Engineer: The target is a SUKH-3 domain-containing protein from Escherichia coli: CLSIKKYFVNEIICDFLSEFGGLIVRHESYSDPNEYDKSDFDPIKAAGWIDSKWITEVYGPLVNKRLCPVGVGFSEHMTYFISDDGALYGGFDNYFCIIGGNINDAMLHLFFEHEKIKTLSS

The starting design is an 80-residue minibinder: HRRRAEAEAARRAELRERRDETAERLRELFADLGVQALDARESPDPDDPDDPLLMIRFRRPGGGEVTHIFEIAPFPFDLD

Where do they meet?

Analyst: The binder's third strand and the following loop pair with the backbone of target G22, I24 and R26. Its first helix lies against target F20, M107 and L108, and several binder side chains surround target F112. All structures and binding outcomes here are computed estimates, and none has been measured.

Engineer: Take V to I at position 35, F to L at 58 and P to Y at 61. All three binder residues touch target F112, and the proline also meets target E113. Which way, if any, would binding move?

Analyst: Downward, in the prediction. Binder I35 adds target L108 and binder L58 still touches target F112, but the tyrosine finds no steady partner and the pose shifts. Disturbed packing around that phenylalanine may be responsible.

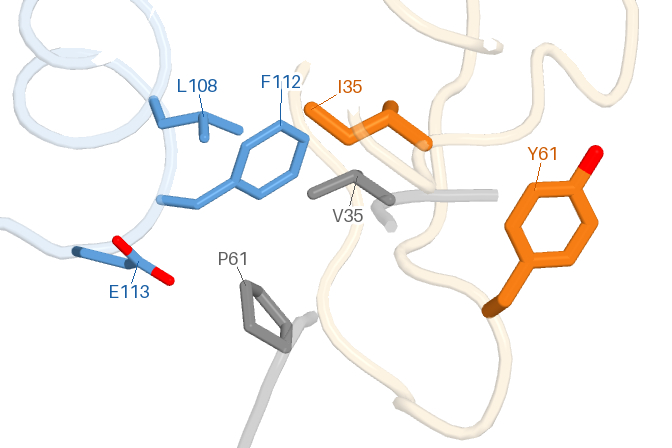
The swaps at positions 35 and 61 appear with old side chains gray, new ones orange, and target L108, F112 and E113 blue. Dashes in these pictures mark polar contacts in a single prediction; the text goes by what most predictions agree on, which may be fewer bonds.

Engineer: Binder F30 touches target M107, F111 and F112, binder F70 touches target V25, and binder A73 pairs with target G22. Would F to Y at position 30, F to D at 70 and A to L at 73 loosen the grip?

Analyst: Yes, the predicted grip loosens greatly, and no reliable pose emerges. Putting polar groups against hydrophobic surface is a plausible cause, though the swaps cannot be separated.

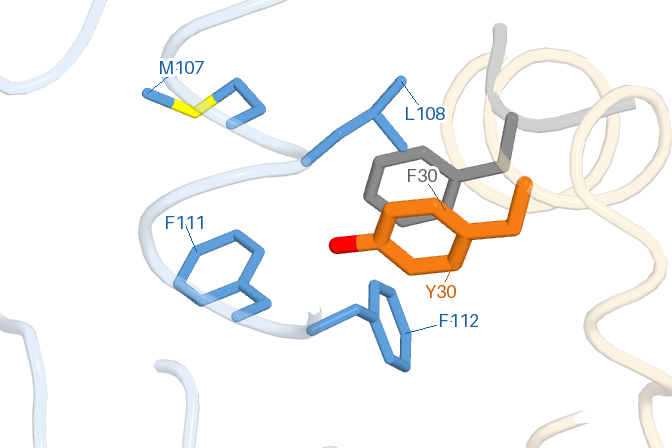
F to Y at position 30 is shown with target M107, L108, F111 and F112.

Engineer: Are T to Q at position 22, L to E at 29 and I to M at 69 likely to make it stickier? The originals touch target F20 and L23, N104, and R26, respectively.

Analyst: No, predicted binding is about unchanged. The glutamine hydrogen-bonds to the backbone of target E19 and G21, and the methionine adds target Y36. The glutamate sits near target E19, so repulsion may offset those gains.

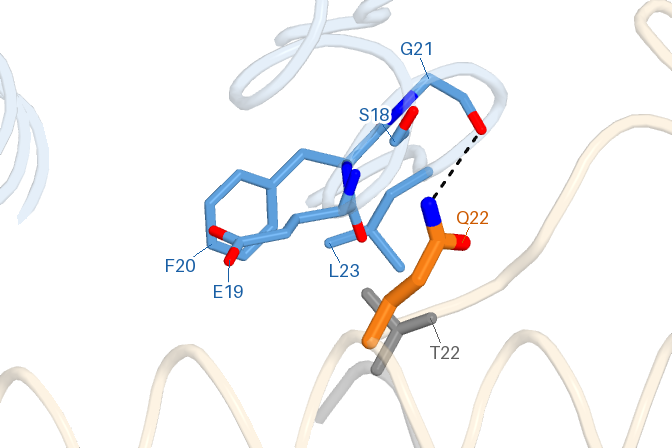
T to Q at position 22 is shown with target E19, F20, G21 and L23.

Engineer: I'm tempted to drop R to D at position 18, where the helix arginine hydrogen-bonds to the backbone of target G21. Would I miss a better binder?

Analyst: No, it is predicted to bind about the same. The aspartate makes no lasting contact, suggesting that this hydrogen bond is dispensable.

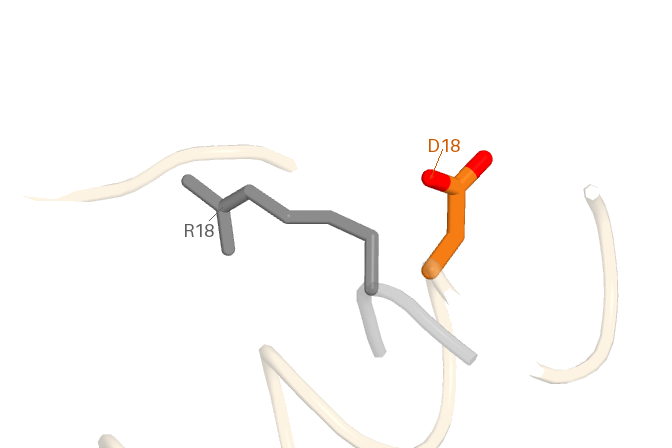
R to D at position 18 is shown with the old binder laid onto the new pose.

Engineer: Binder R25 forms a salt bridge with target E19, binder F30 meets target M107, F111 and F112, and binder F75 meets target G21, G22 and I44. Where would R to L at position 25, F to I at 30 and F to L at 75 move binding?

Analyst: Downward, as modelled. Binder L25 touches target E19 without the bridge, binder I30 loses contact, and binder L75 keeps only target G21. Losing the charge pair or the ring at 30 could explain it.

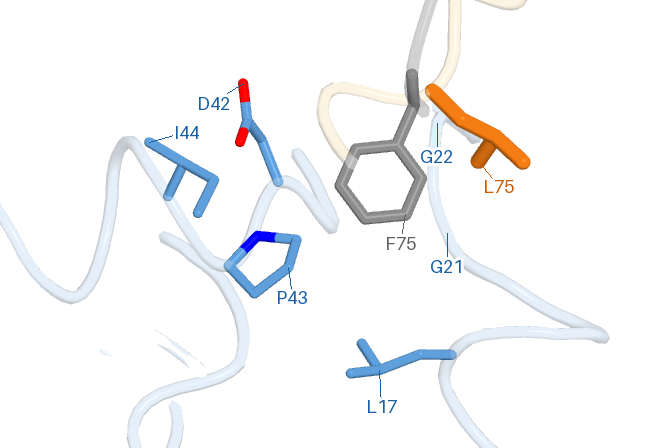
F to L at position 75 is shown with target G21, G22, D42, P43 and I44.

Engineer: Would a variant with F to M at position 58, R to N at 60 and P to L at 61 lose grip? All three originals contact target F112, and the arginine also bridges to target E28.

Analyst: Yes, its grip is expected to loosen. The asparagine rests against target F112, while the other two have no steady contact. Again, thinner packing there seems costly.

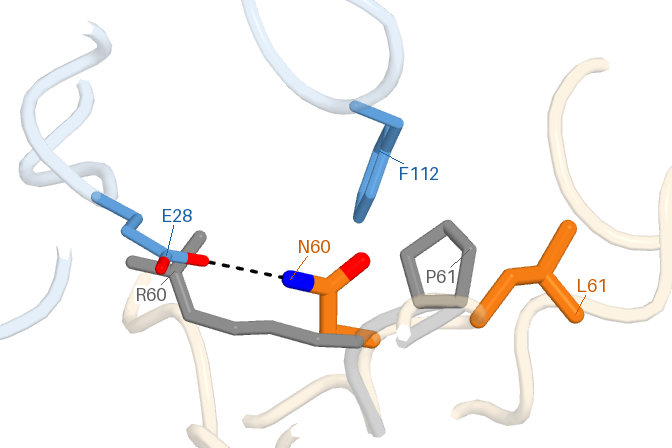
The swaps at positions 60 and 61 are shown near target E28 and F112, with the old binder laid onto the new pose.

Engineer: On the third strand, binder E71 pairs with the backbone of target I24 and forms a salt bridge with target R26. Is E to Y at position 71 likely to be stickier?

Analyst: No, it is predicted to be less sticky. Tyrosine keeps the backbone bond and lies against both residues, but that apparently cannot replace the charge pair.

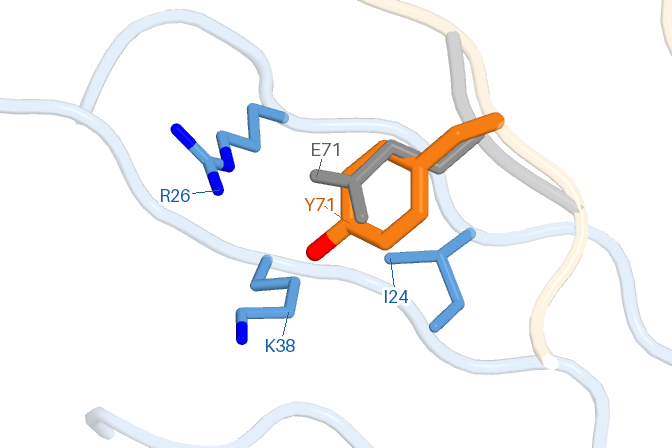
E to Y at position 71 is shown with target I24, R26 and K38.

Engineer: Suppose I skip H to L at position 68. That strand histidine touches target V25, H27, F111 and F112, and hydrogen-bonds to the F111 backbone. Would I miss a better binder?

Analyst: Yes, keep it, since predicted binding improves. Leucine touches the same four residues without the hydrogen bond, so this largely hydrophobic pocket probably prefers a nonpolar occupant. This variant replaces the starting design as the best design so far, and further swaps build on it.

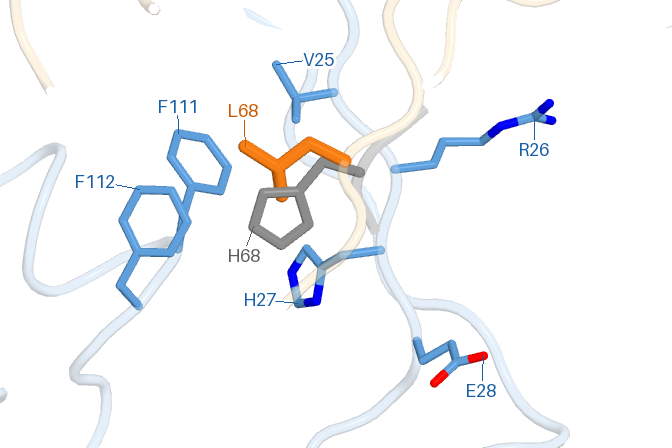
H to L at position 68 is shown with target V25, H27, F111 and F112.

Engineer: Next door, binder T67 only grazes target R26 and H27. In what direction would T to N at position 67 move binding?

Analyst: Predicted binding stays put. Asparagine brushes the same pair, probably too lightly to matter.

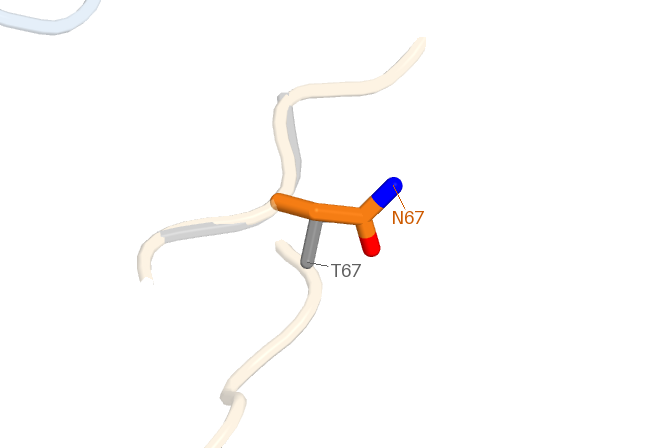
T to N at position 67 is shown in close-up.

Engineer: Binder F75 now rests on target G21, G22 and P43. Would F to L at position 75, on its own, cost grip?

Analyst: No, the modelled grip stays about the same. Leucine keeps those contacts and adds target D42, so the ring seems unnecessary. The swap is not carried forward from this variant.

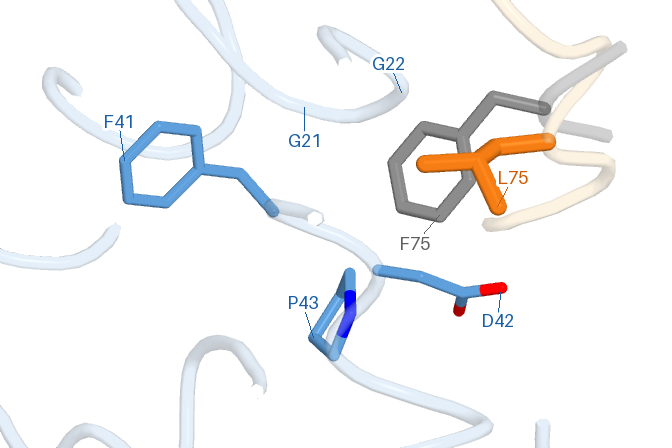
F to L at position 75 is shown with target G21, G22, D42 and P43.

Engineer: The binder's terminal D80 just brushes target C1. Is D to N at position 80 likely to make it stickier?

Analyst: No, the prediction is essentially unchanged. Asparagine has no steady partner, and this end probably contributes little.

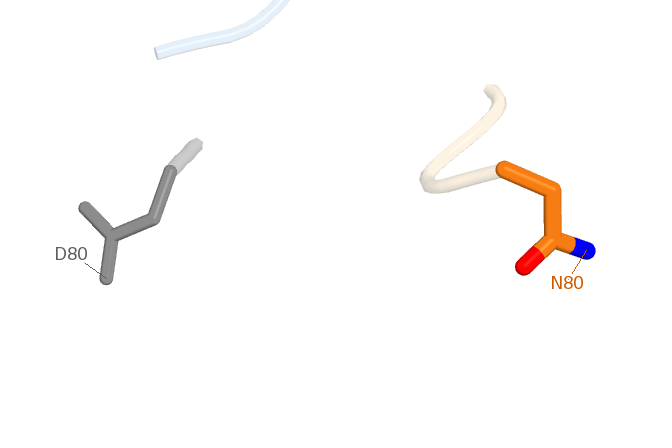
D to N at position 80 is shown with the old binder laid onto the new pose.

Engineer: I'm tempted to omit T to L at position 22, I to L at 69 and A to E at 73. The threonine touches target F20 and L23, and the others pair with the backbone of target R26 and G22. Would I miss an improvement?

Analyst: No, computed binding is about the same, and those contacts persist. The glutamate adds packing but approaches the like charges of target D40 and D42, so the effects may cancel.

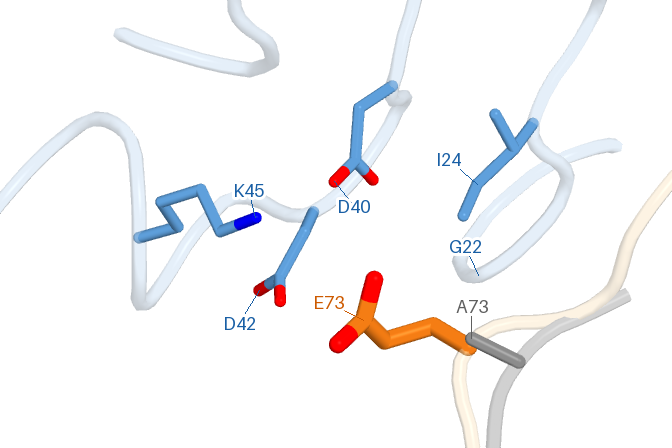
A to E at position 73 is shown with target G22, I24, D40, D42 and K45.

Engineer: How would R to E at position 18, L to K at 29 and V to D at 35 move binding? The originals contact target G21, N104 and F112, respectively.

Analyst: Sharply downward, by prediction. The glutamate loses contact, the lysine hardly reaches target N104, and the aspartate lies against target F112. A charge on that hydrophobic ring is my main suspect, since other swaps at 18 and 29 are tolerated, but it is not isolated.

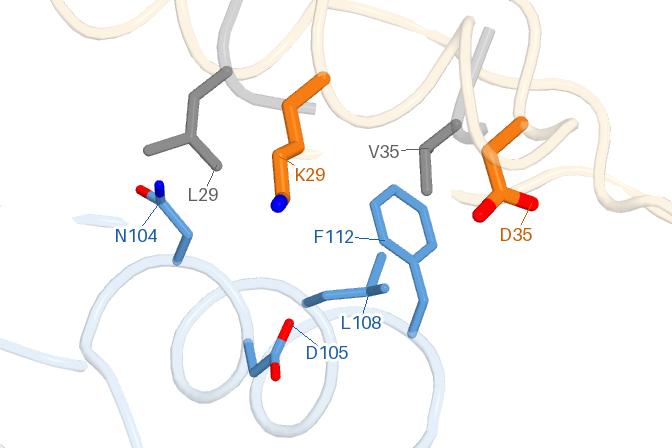
The swaps at positions 29 and 35 are shown with target N104, D105, L108 and F112.

Engineer: Would T to A at position 22, V to T at 66 and F to L at 75 weaken the grip? The threonine touches target F20 and L23, the valine target F112, and the phenylalanine target G21, G22 and P43.

Analyst: No, the predicted grip tightens, and all three swaps join the best design so far. Alanine keeps target L23, threonine keeps target F112, and leucine adds target D42. Binder R25 and L29 gain target F20 and M107, respectively, perhaps because the helix settles differently. The swap at 75 is neutral alone, which points to the others or the combination.

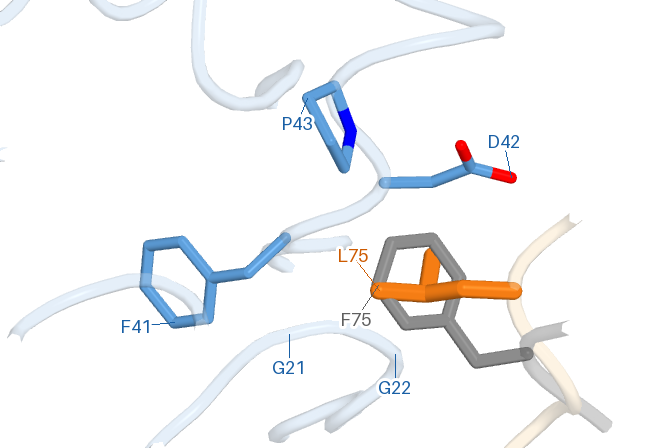
F to L at position 75 is shown with target G21, G22, F41, D42 and P43.

Engineer: Binder I72, on the third strand, lies against target G22. Is I to N at position 72 likely to be stickier?

Analyst: No, it is modelled as less sticky. Asparagine only skims target I24, suggesting that nonpolar bulk is needed to cover the glycine.

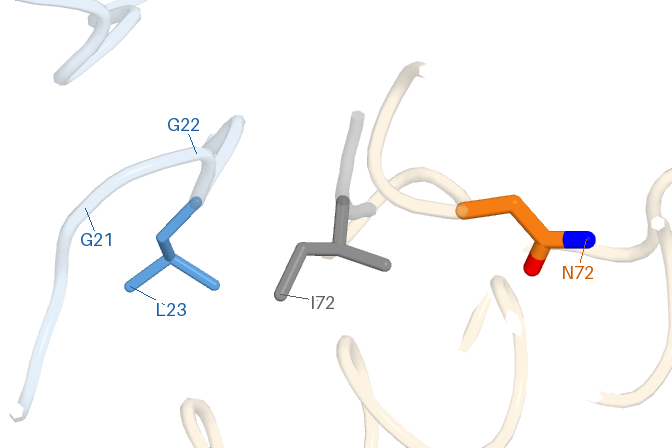
I to N at position 72 is shown with target G21, G22 and L23.

Engineer: Say I drop I to V at position 69, I to N at 72 and A to V at 73. The first original pairs with target R26, and the other two contact target G22. Would I miss a better binder?

Analyst: No, predicted binding declines. Binder V69 keeps its contacts, binder N72 has no steady one, and binder V73 touches target G22 without the backbone bond. The asparagine, unfavorable alone, may be explanation enough.

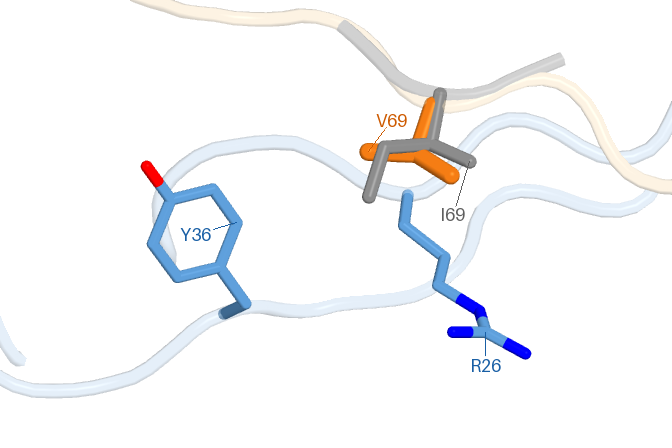
I to V at position 69 is shown with target R26 and Y36.

Engineer: In the helix, binder L33 touches target N104 and L108. Which way would L to A at position 33 move binding?

Analyst: Neither way appreciably, in the prediction. Alanine still reaches target L108, and binder F30 now does too, possibly compensating.

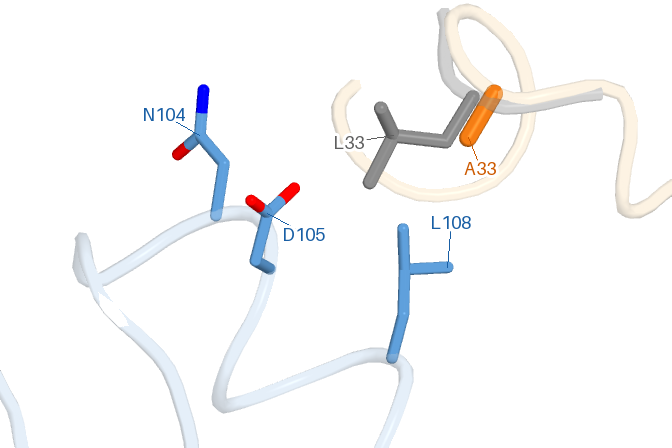
L to A at position 33 is shown with target N104, D105 and L108.

Engineer: Would R to I at position 3, V to I at 35 and I to N at 72 cost grip? The arginine has no steady contact, while the others touch target F112 and G22, respectively.

Analyst: Yes, the computed grip loosens. Binder I3 stays out of contact, binder I35 adds target L108, and binder N72 merely grazes target I24. The asparagine is again the likely cause.

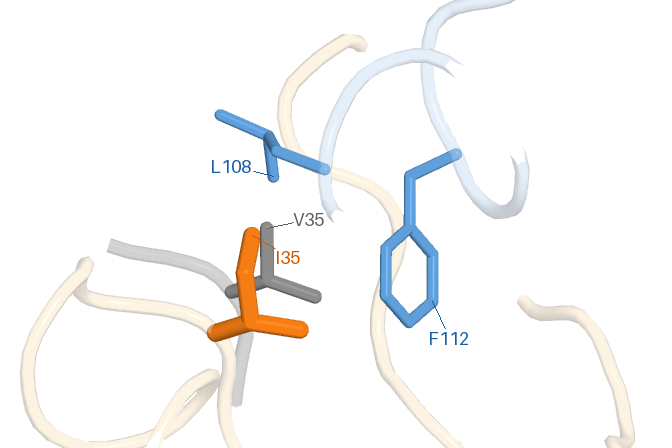
V to I at position 35 is shown with target L108 and F112.

Engineer: Which design comes out best overall?

Analyst: The one with H to L at position 68, T to A at 22, V to T at 66 and F to L at 75. It is predicted to bind far better than the start, with a confidently modelled interface: HRRRAEAEAARRAELRERRDEAAERLRELFADLGVQALDARESPDPDDPDDPLLMIRFRRPGGGETTLIFEIAPLPFDLD

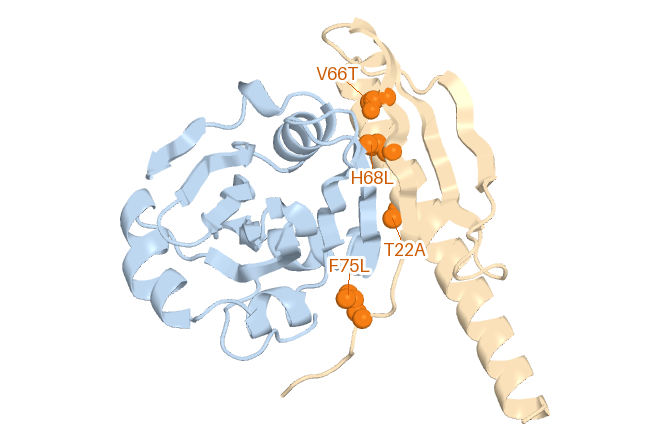
The final complex shows the target in pale blue, the binder in pale orange and the changed side chains as orange spheres.

Engineer: What does this target want from a binder?

Analyst: The predictions favor backbone pairing from binder positions 69, 71 and 73 to target R26, I24 and G22. Single swaps give the clearest side-chain preferences: leucine at 68 in the pocket lined by target V25, H27, F111 and F112, glutamate at 71 opposite target R26, and nonpolar isoleucine at 72 over target G22.

Combined swaps suggest, less firmly, keeping hydrophobic binder F30, V35, F58 and P61 around target F112, binder F70 on target L23 and V25, and binder R25 opposite target E19. Alanine at 22, threonine at 66 and leucine at 75 are favored together, while binder positions 18, 33, 67 and 80 tolerate their single swaps.

The predictions argue against asparagine at 72 and against trading the salt bridge at 71 for aromatic packing. Above all, they caution against charges on the hydrophobic face: both of the steepest declines come from variants that include an aspartate there, at binder position 35 or 70.